Side-chain replacements in a minibinder against a histidine kinase

The target is a histidine kinase from Mesorhizobium.

Target sequence: MPKTGDVVLISEQERDLLCALSYTHLACGQSAQSLALLRLAVSDNSQDVNLLRIFAYALIAEGLGDEALTILDRLDVLDDQQSSRVPLTLMRSHALLRARRMDEARAVFQSYVSLRSSTILLKQT

Starting binder sequence: MVEGLTDAEAIAIIAEIEEKAERGEITDEDLRLFAAISTARGPRLLDRLISITPEERRRRLARQ

Folding the sequences together gives this model.
Amino acid sequence: MPKTGDVVLISEQERDLLCALSYTHLACGQSAQSLALLRLAVSDNSQDVNLLRIFAYALIAEGLGDEALTILDRLDVLDDQQSSRVPLTLMRSHALLRARRMDEARAVFQSYVSLRSSTILLKQT
Amino acid sequence: MVEGLTDAEAIAIIAEIEEKAERGEITDEDLRLFAAISTARGPRLLDRLISITPEERRRRLARQ
């Protein structure tokens, strides 16, 4: 039987379903409903990068910028994919905007644009 | 305001804001508009600009 410290209270299949349903809610503009499901699926110790990305997105859409920044900090450690650098930078800019940190949001947005332009140029070479 | 945009109109506005940013001309209103379009239109636009790994999600679902 699982113990209290075991974070497998939901199965991988149940997590994948919650992730897909949360994504569908976001696609329909239902960010509050998405966030409610994600709070059921995400634990403080979650290591699921895809789930954390959707969670950060839902937090941003709901205007919870400071909480989204906390999740993005975890993603910076956990997500080592080069393809994630551009989208995570954009999400950080949006989270800073929601946290009313406009000057920082603008600076990070500039970084996003520079990274995206460099990625497109490298692909063309 | 952003609810009335087609996908093509939204992408064009986002591209214009990115060009302004490349010239150092972005305003606070531009950034607010970009963020509003990005979050209101959901993951579909996000999938073009931000990697939520749909391939990994499909792989997990296929193992059921």

All structures and binding outcomes here are computed predictions, not laboratory measurements.

1. The first round combines D28→F, F34→K, A35→D and S51→Y, with a large predicted loss in affinity against the starting design. Originally, binder D28 forms a salt bridge with target R106, and binder F34 and A35 rest against target H94. The variant cannot be placed reliably, so burial of the new charges is only a possible cause.

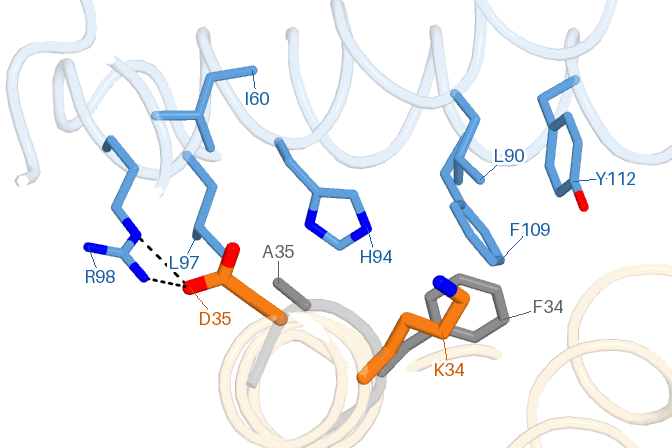
F34→K and A35→D near target L90, H94 and F109, with old side chains gray, new ones orange and target residues blue. Only one of the repeated predictions is pictured each time, with dashes for its possible hydrogen bonds; the text follows the consensus of the predictions, so the two can differ.

2. Following L31→W, predicted affinity decreases relative to the current lead, still the starting design. Tryptophan keeps leucine's contacts with target A105, R106 and F109 and adds L97. However, the binder shifts and its A21, I26 and D28 lose contacts, suggesting that the ring is too bulky.

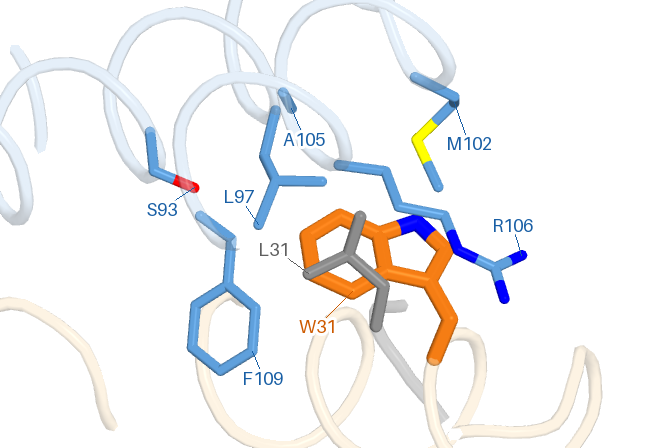
L31→W near target L97, R106 and F109, with the old binder overlaid on the new pose.

3. The variant with E18→G and I50→N may well bind less tightly than the current lead, according to the prediction. Glycine gives up a hydrogen bond to target Y112 and a salt bridge to R116, while asparagine only grazes target P87, where isoleucine sat snugly. Either loss could matter.

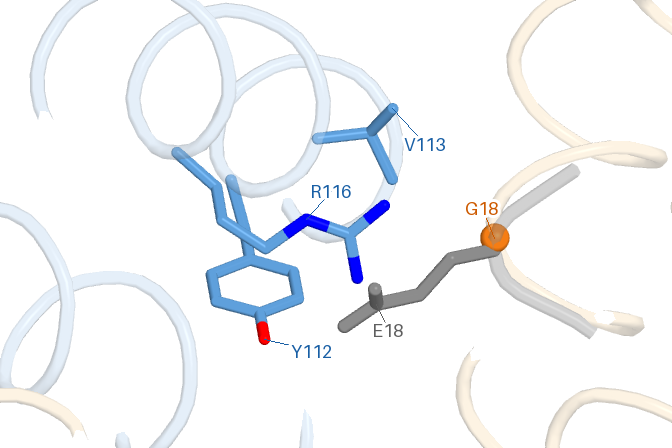
E18→G beside target Y112, V113 and R116.

4. Combining I26→M, A35→F, D47→E and L49→Y gives a predicted gain in affinity. Where alanine met only target H94, phenylalanine also reaches L90, S93, L97 and F109. Tyrosine lies against target R116 and adds a backbone hydrogen bond, glutamate preserves the bond to target Y23, and methionine keeps target F109 but leaves R106. No single replacement can be credited, and all four enter the current lead.

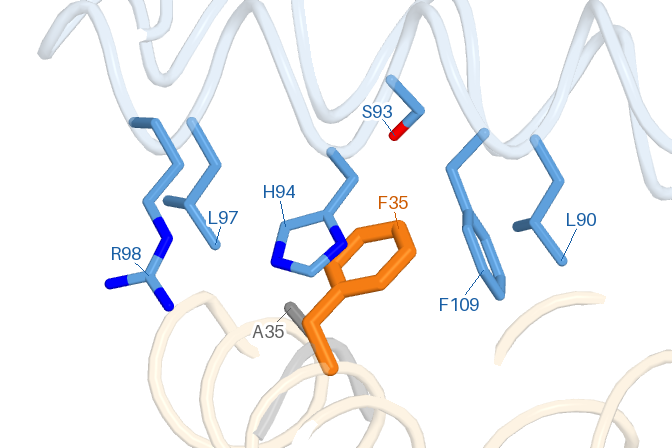
A35→F among target L90, S93, H94, L97 and F109.

5. After F35→Y, R44→L, Y49→E and I52→Q, computed affinity falls. The binder's ring at 35 moves from target L90 and F109 toward I60 and R98, hydrogen bonding to the latter. Binder positions 49 and 52 lose their backbone bonds to target R116, which may outweigh that new bond.

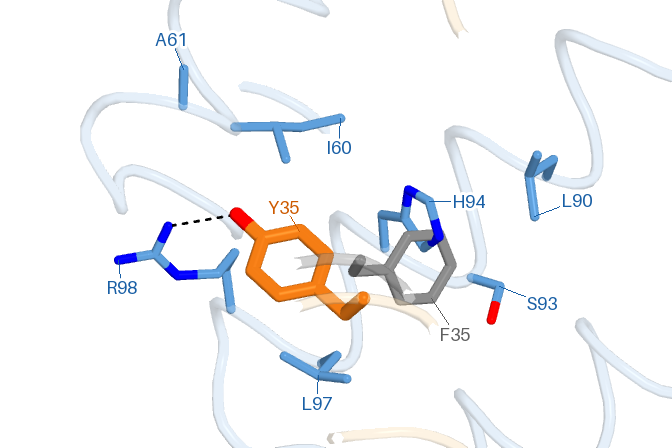
F35→Y among target I60, H94, L97 and R98.

6. Taken alone, F34→Y is expected to bind about as tightly as the current lead, and is not kept. The ring retains target F109 but leaves L90. As the binder shifts, its L46 gains contacts with target Y57 and P87, perhaps offsetting lost hydrogen bonds to target Y112 and Y23.

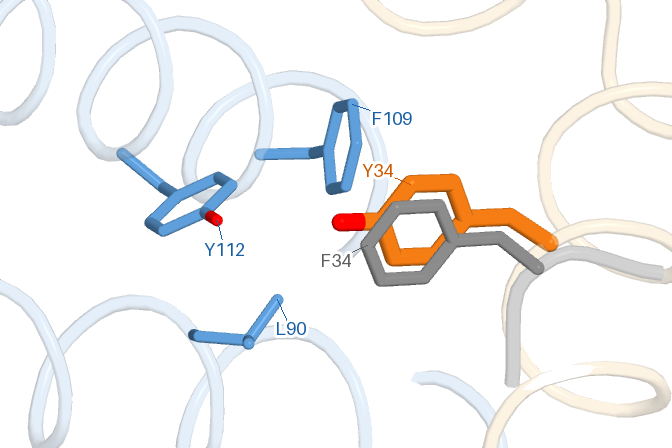
F34→Y beside target L90, F109 and Y112.

7. Pairing E18→D with F34→Y brings a predicted loss in affinity. Tyrosine again leaves target L90, while aspartate keeps the salt bridge to target R116 but lacks glutamate's other contacts there and with Y112. Since F34→Y alone is roughly neutral, the shorter acid is the likely liability in this pair.

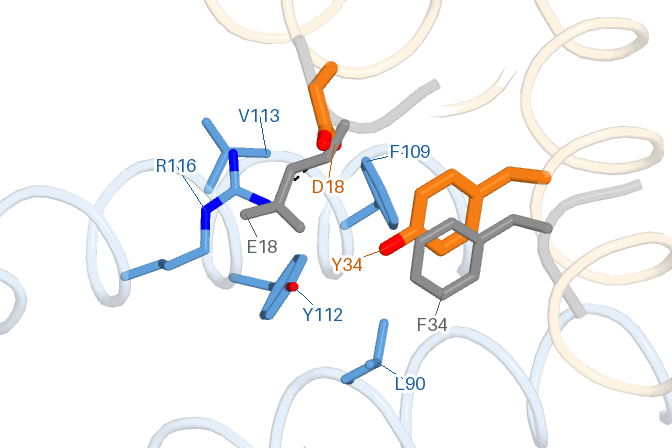
E18→D and F34→Y near target F109, Y112 and R116.

8. Following R44→E, modelled affinity increases, and the replacement joins the current lead. Arginine only brushes target Y23, whereas glutamate settles against it. The closer fit may explain the gain, although the reversed charge could also contribute.

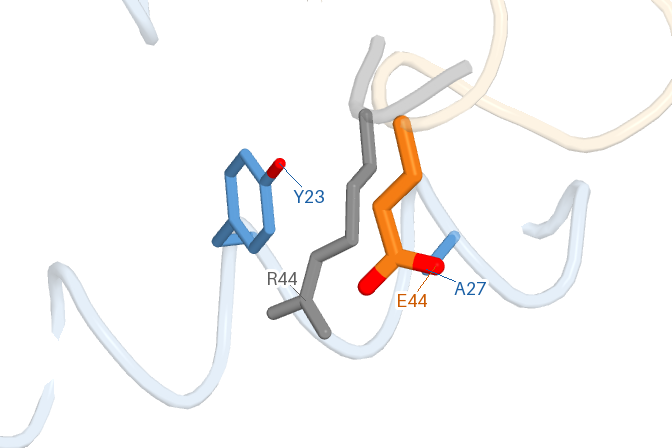
R44→E beside target Y23 and A27.

9. On its own, I50→T is predicted to bind less tightly than the current lead. Isoleucine touches target L90 and makes a backbone hydrogen bond to R116; threonine trades both for contact with target Y112. Binder I52 also loses its bond to target R116, suggesting that this whole stretch loosens.

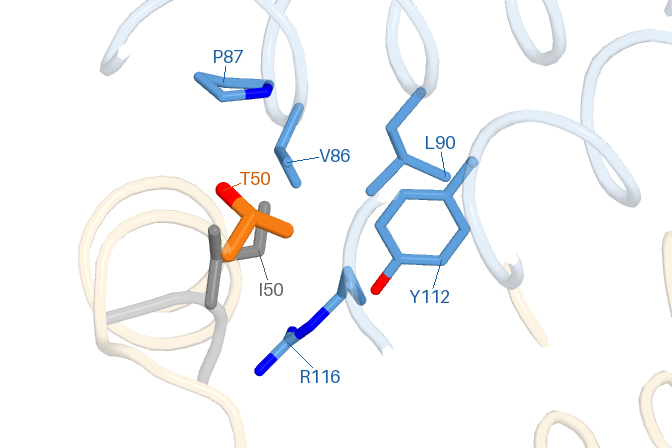
I50→T near target L90, Y112 and R116.

10. The variant with E22→R, F34→Y, I50→L and T53→D shows a computed loss in affinity. Arginine adds a hydrogen bond to target S117, but tyrosine leaves target L90 and aspartate finds no lasting partner. Binder position 50 moves from target L90 and R116 to Y23, R53 and I54, a rearrangement that may be the larger cost.

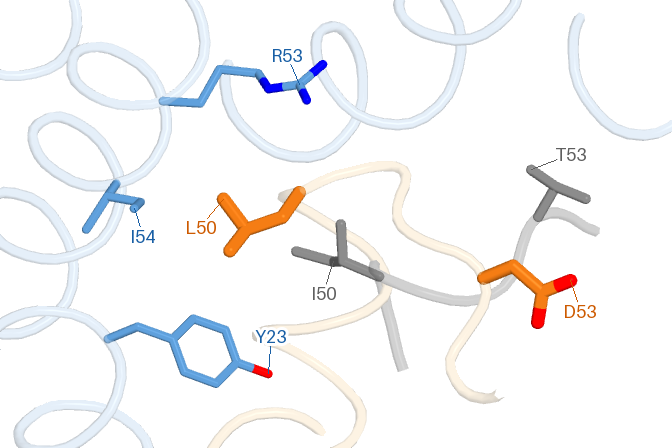
I50→L and T53→D with target Y23, R53 and I54, the old binder overlaid on the new pose.

11. With R41→K, L46→F, E47→D and I52→L, predicted affinity decreases. Phenylalanine still meets target L90, and lysine makes no stable contact. The shorter acid loses the hydrogen bond to target Y23, and binder position 52 loses its backbone bond to target R116. Both losses plausibly contribute.

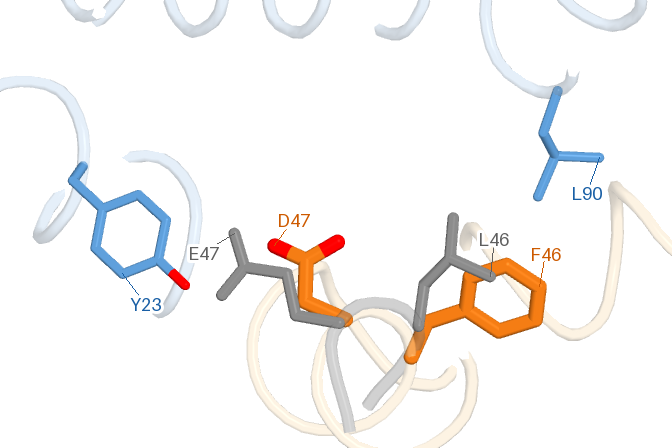
L46→F and E47→D beside target Y23 and L90.

12. Taken together, E18→I, T27→Y, F34→I and F35→H are expected to leave the binder far less tightly bound. Isoleucine at binder position 18 cannot make glutamate's polar bonds to target Y112 and R116. Binder positions 34 and 35 both lose target L90, and the new tyrosine finds no steady partner. Losing polar and hydrophobic contacts at once may explain the size of the drop.

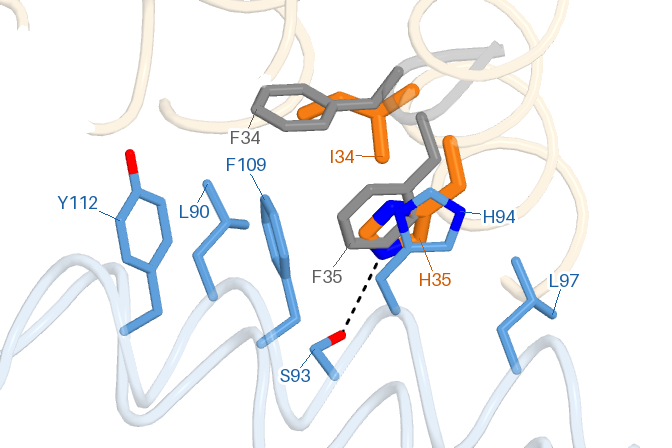
F35→H and F34→I among target L90, H94, L97 and F109.

13. M26→P with F35→A yields a predicted gain in affinity, and both pass into the current lead. Proline keeps methionine's contacts with target R106 and F109, adds Q110, and may stiffen the binder's loop. Alanine touches only target H94, while binder L31 gains target M102 and R106. With proline present, the large ring at 35 is evidently dispensable despite its broad contacts.

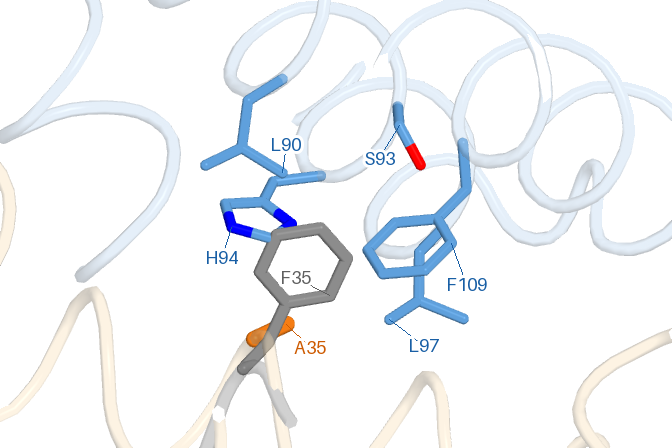
F35→A among target L90, S93, H94, L97 and F109.

14. When F34→Y is made in this background, computed affinity decreases. Tyrosine keeps target L90, H94 and F109 and adds a hydrogen bond to Y112. However, binder E18, E47 and Y49 lose interactions with target Y112, Y23 and R116, respectively, so accommodating the hydroxyl may cost more than it returns.

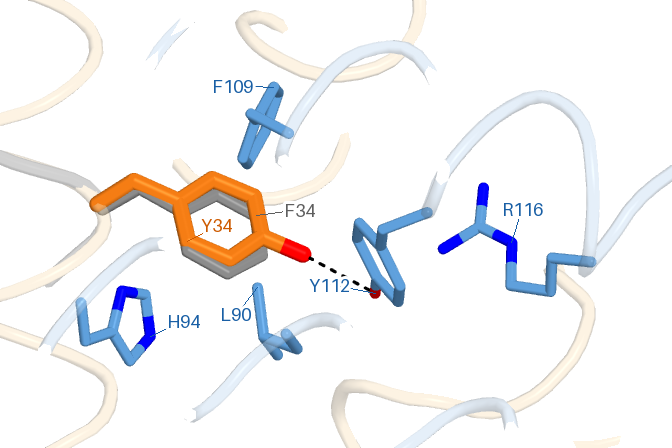
F34→Y among target L90, H94, F109 and Y112.

15. By itself, L46→F is predicted to bind less tightly than the current lead. The ring keeps leucine's contact with target L90 and adds Y57 and M91, but binder I50 loses its backbone bond to target R116. The added bulk may disturb that neighbouring interaction.

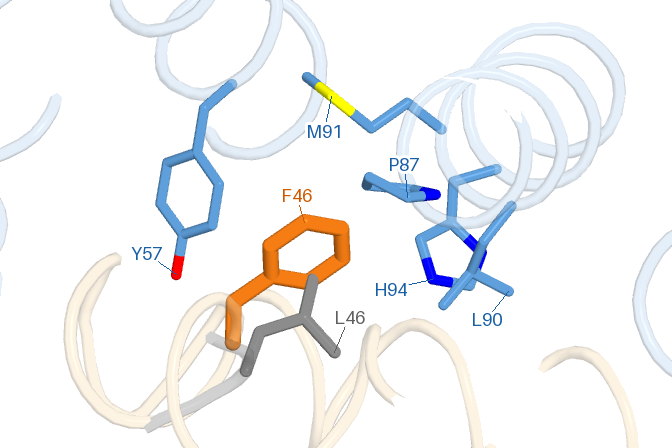
L46→F near target Y57, L90 and M91.

16. I50→T, revisited in the current lead, gives essentially no change in predicted affinity and is not kept. Threonine retains isoleucine's contact with target P87 and adds V86. Unlike in round 9, the backbone bond to target R116 survives, which may be why the replacement is now tolerated.

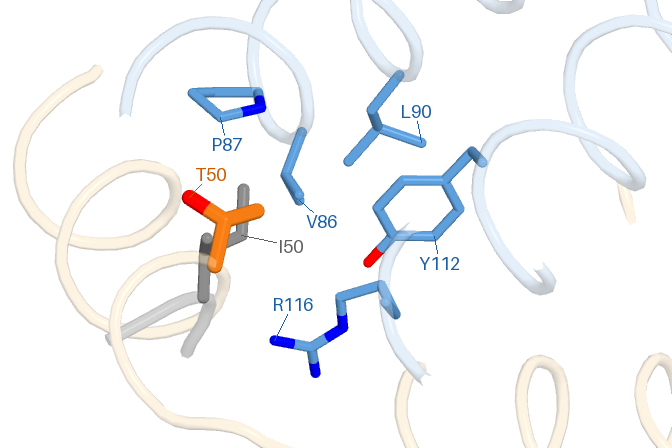
I50→T near target V86, P87 and R116.

The best design is the one from round 13. It differs from the start by I26→P, R44→E, D47→E and L49→Y, has a confidently modelled interface, and is predicted to bind far better.

Final binder sequence: MVEGLTDAEAIAIIAEIEEKAERGEPTDEDLRLFAAISTARGPELLERYISITPEERRRRLARQ

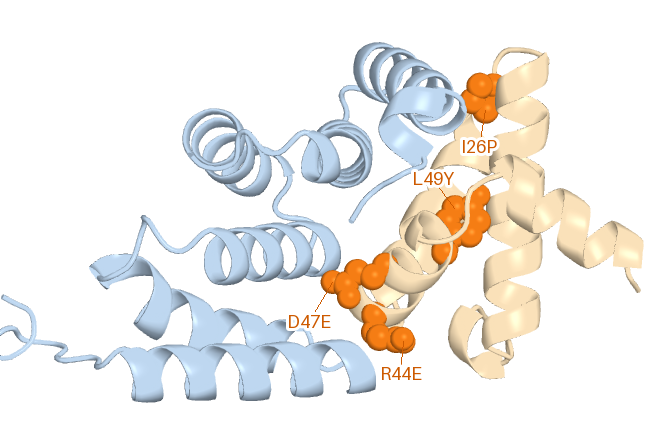
The final complex, with the target pale blue, the binder pale orange and side chains that differ from the start as orange spheres.

The predictions favor a hydrophobic centre of moderate bulk: binder L31, F34 and L46 against the surface formed by target L90, H94, M102 and F109. Alanine suffices at binder position 35 when paired with proline at 26. Around this centre, they favor acids on the binder: a full-length glutamate at 18 for target Y112 and R116, and glutamates at 44 and 47 for target Y23. Binder D28 pairs with target R106, though it is never tested alone. The favored design also holds target R116 through the ring of binder Y49 and backbone bonds involving binder I50 and I52.

The predictions disfavor larger rings at binder positions 31 and 46, and combinations that shorten E18, put charges at 34 and 35, or break the backbone bonds to target R116. Tyrosine at binder position 34 is neutral at best. Judge each replacement by what happens across the whole interface, since a side chain can gain contacts while its neighbours lose theirs.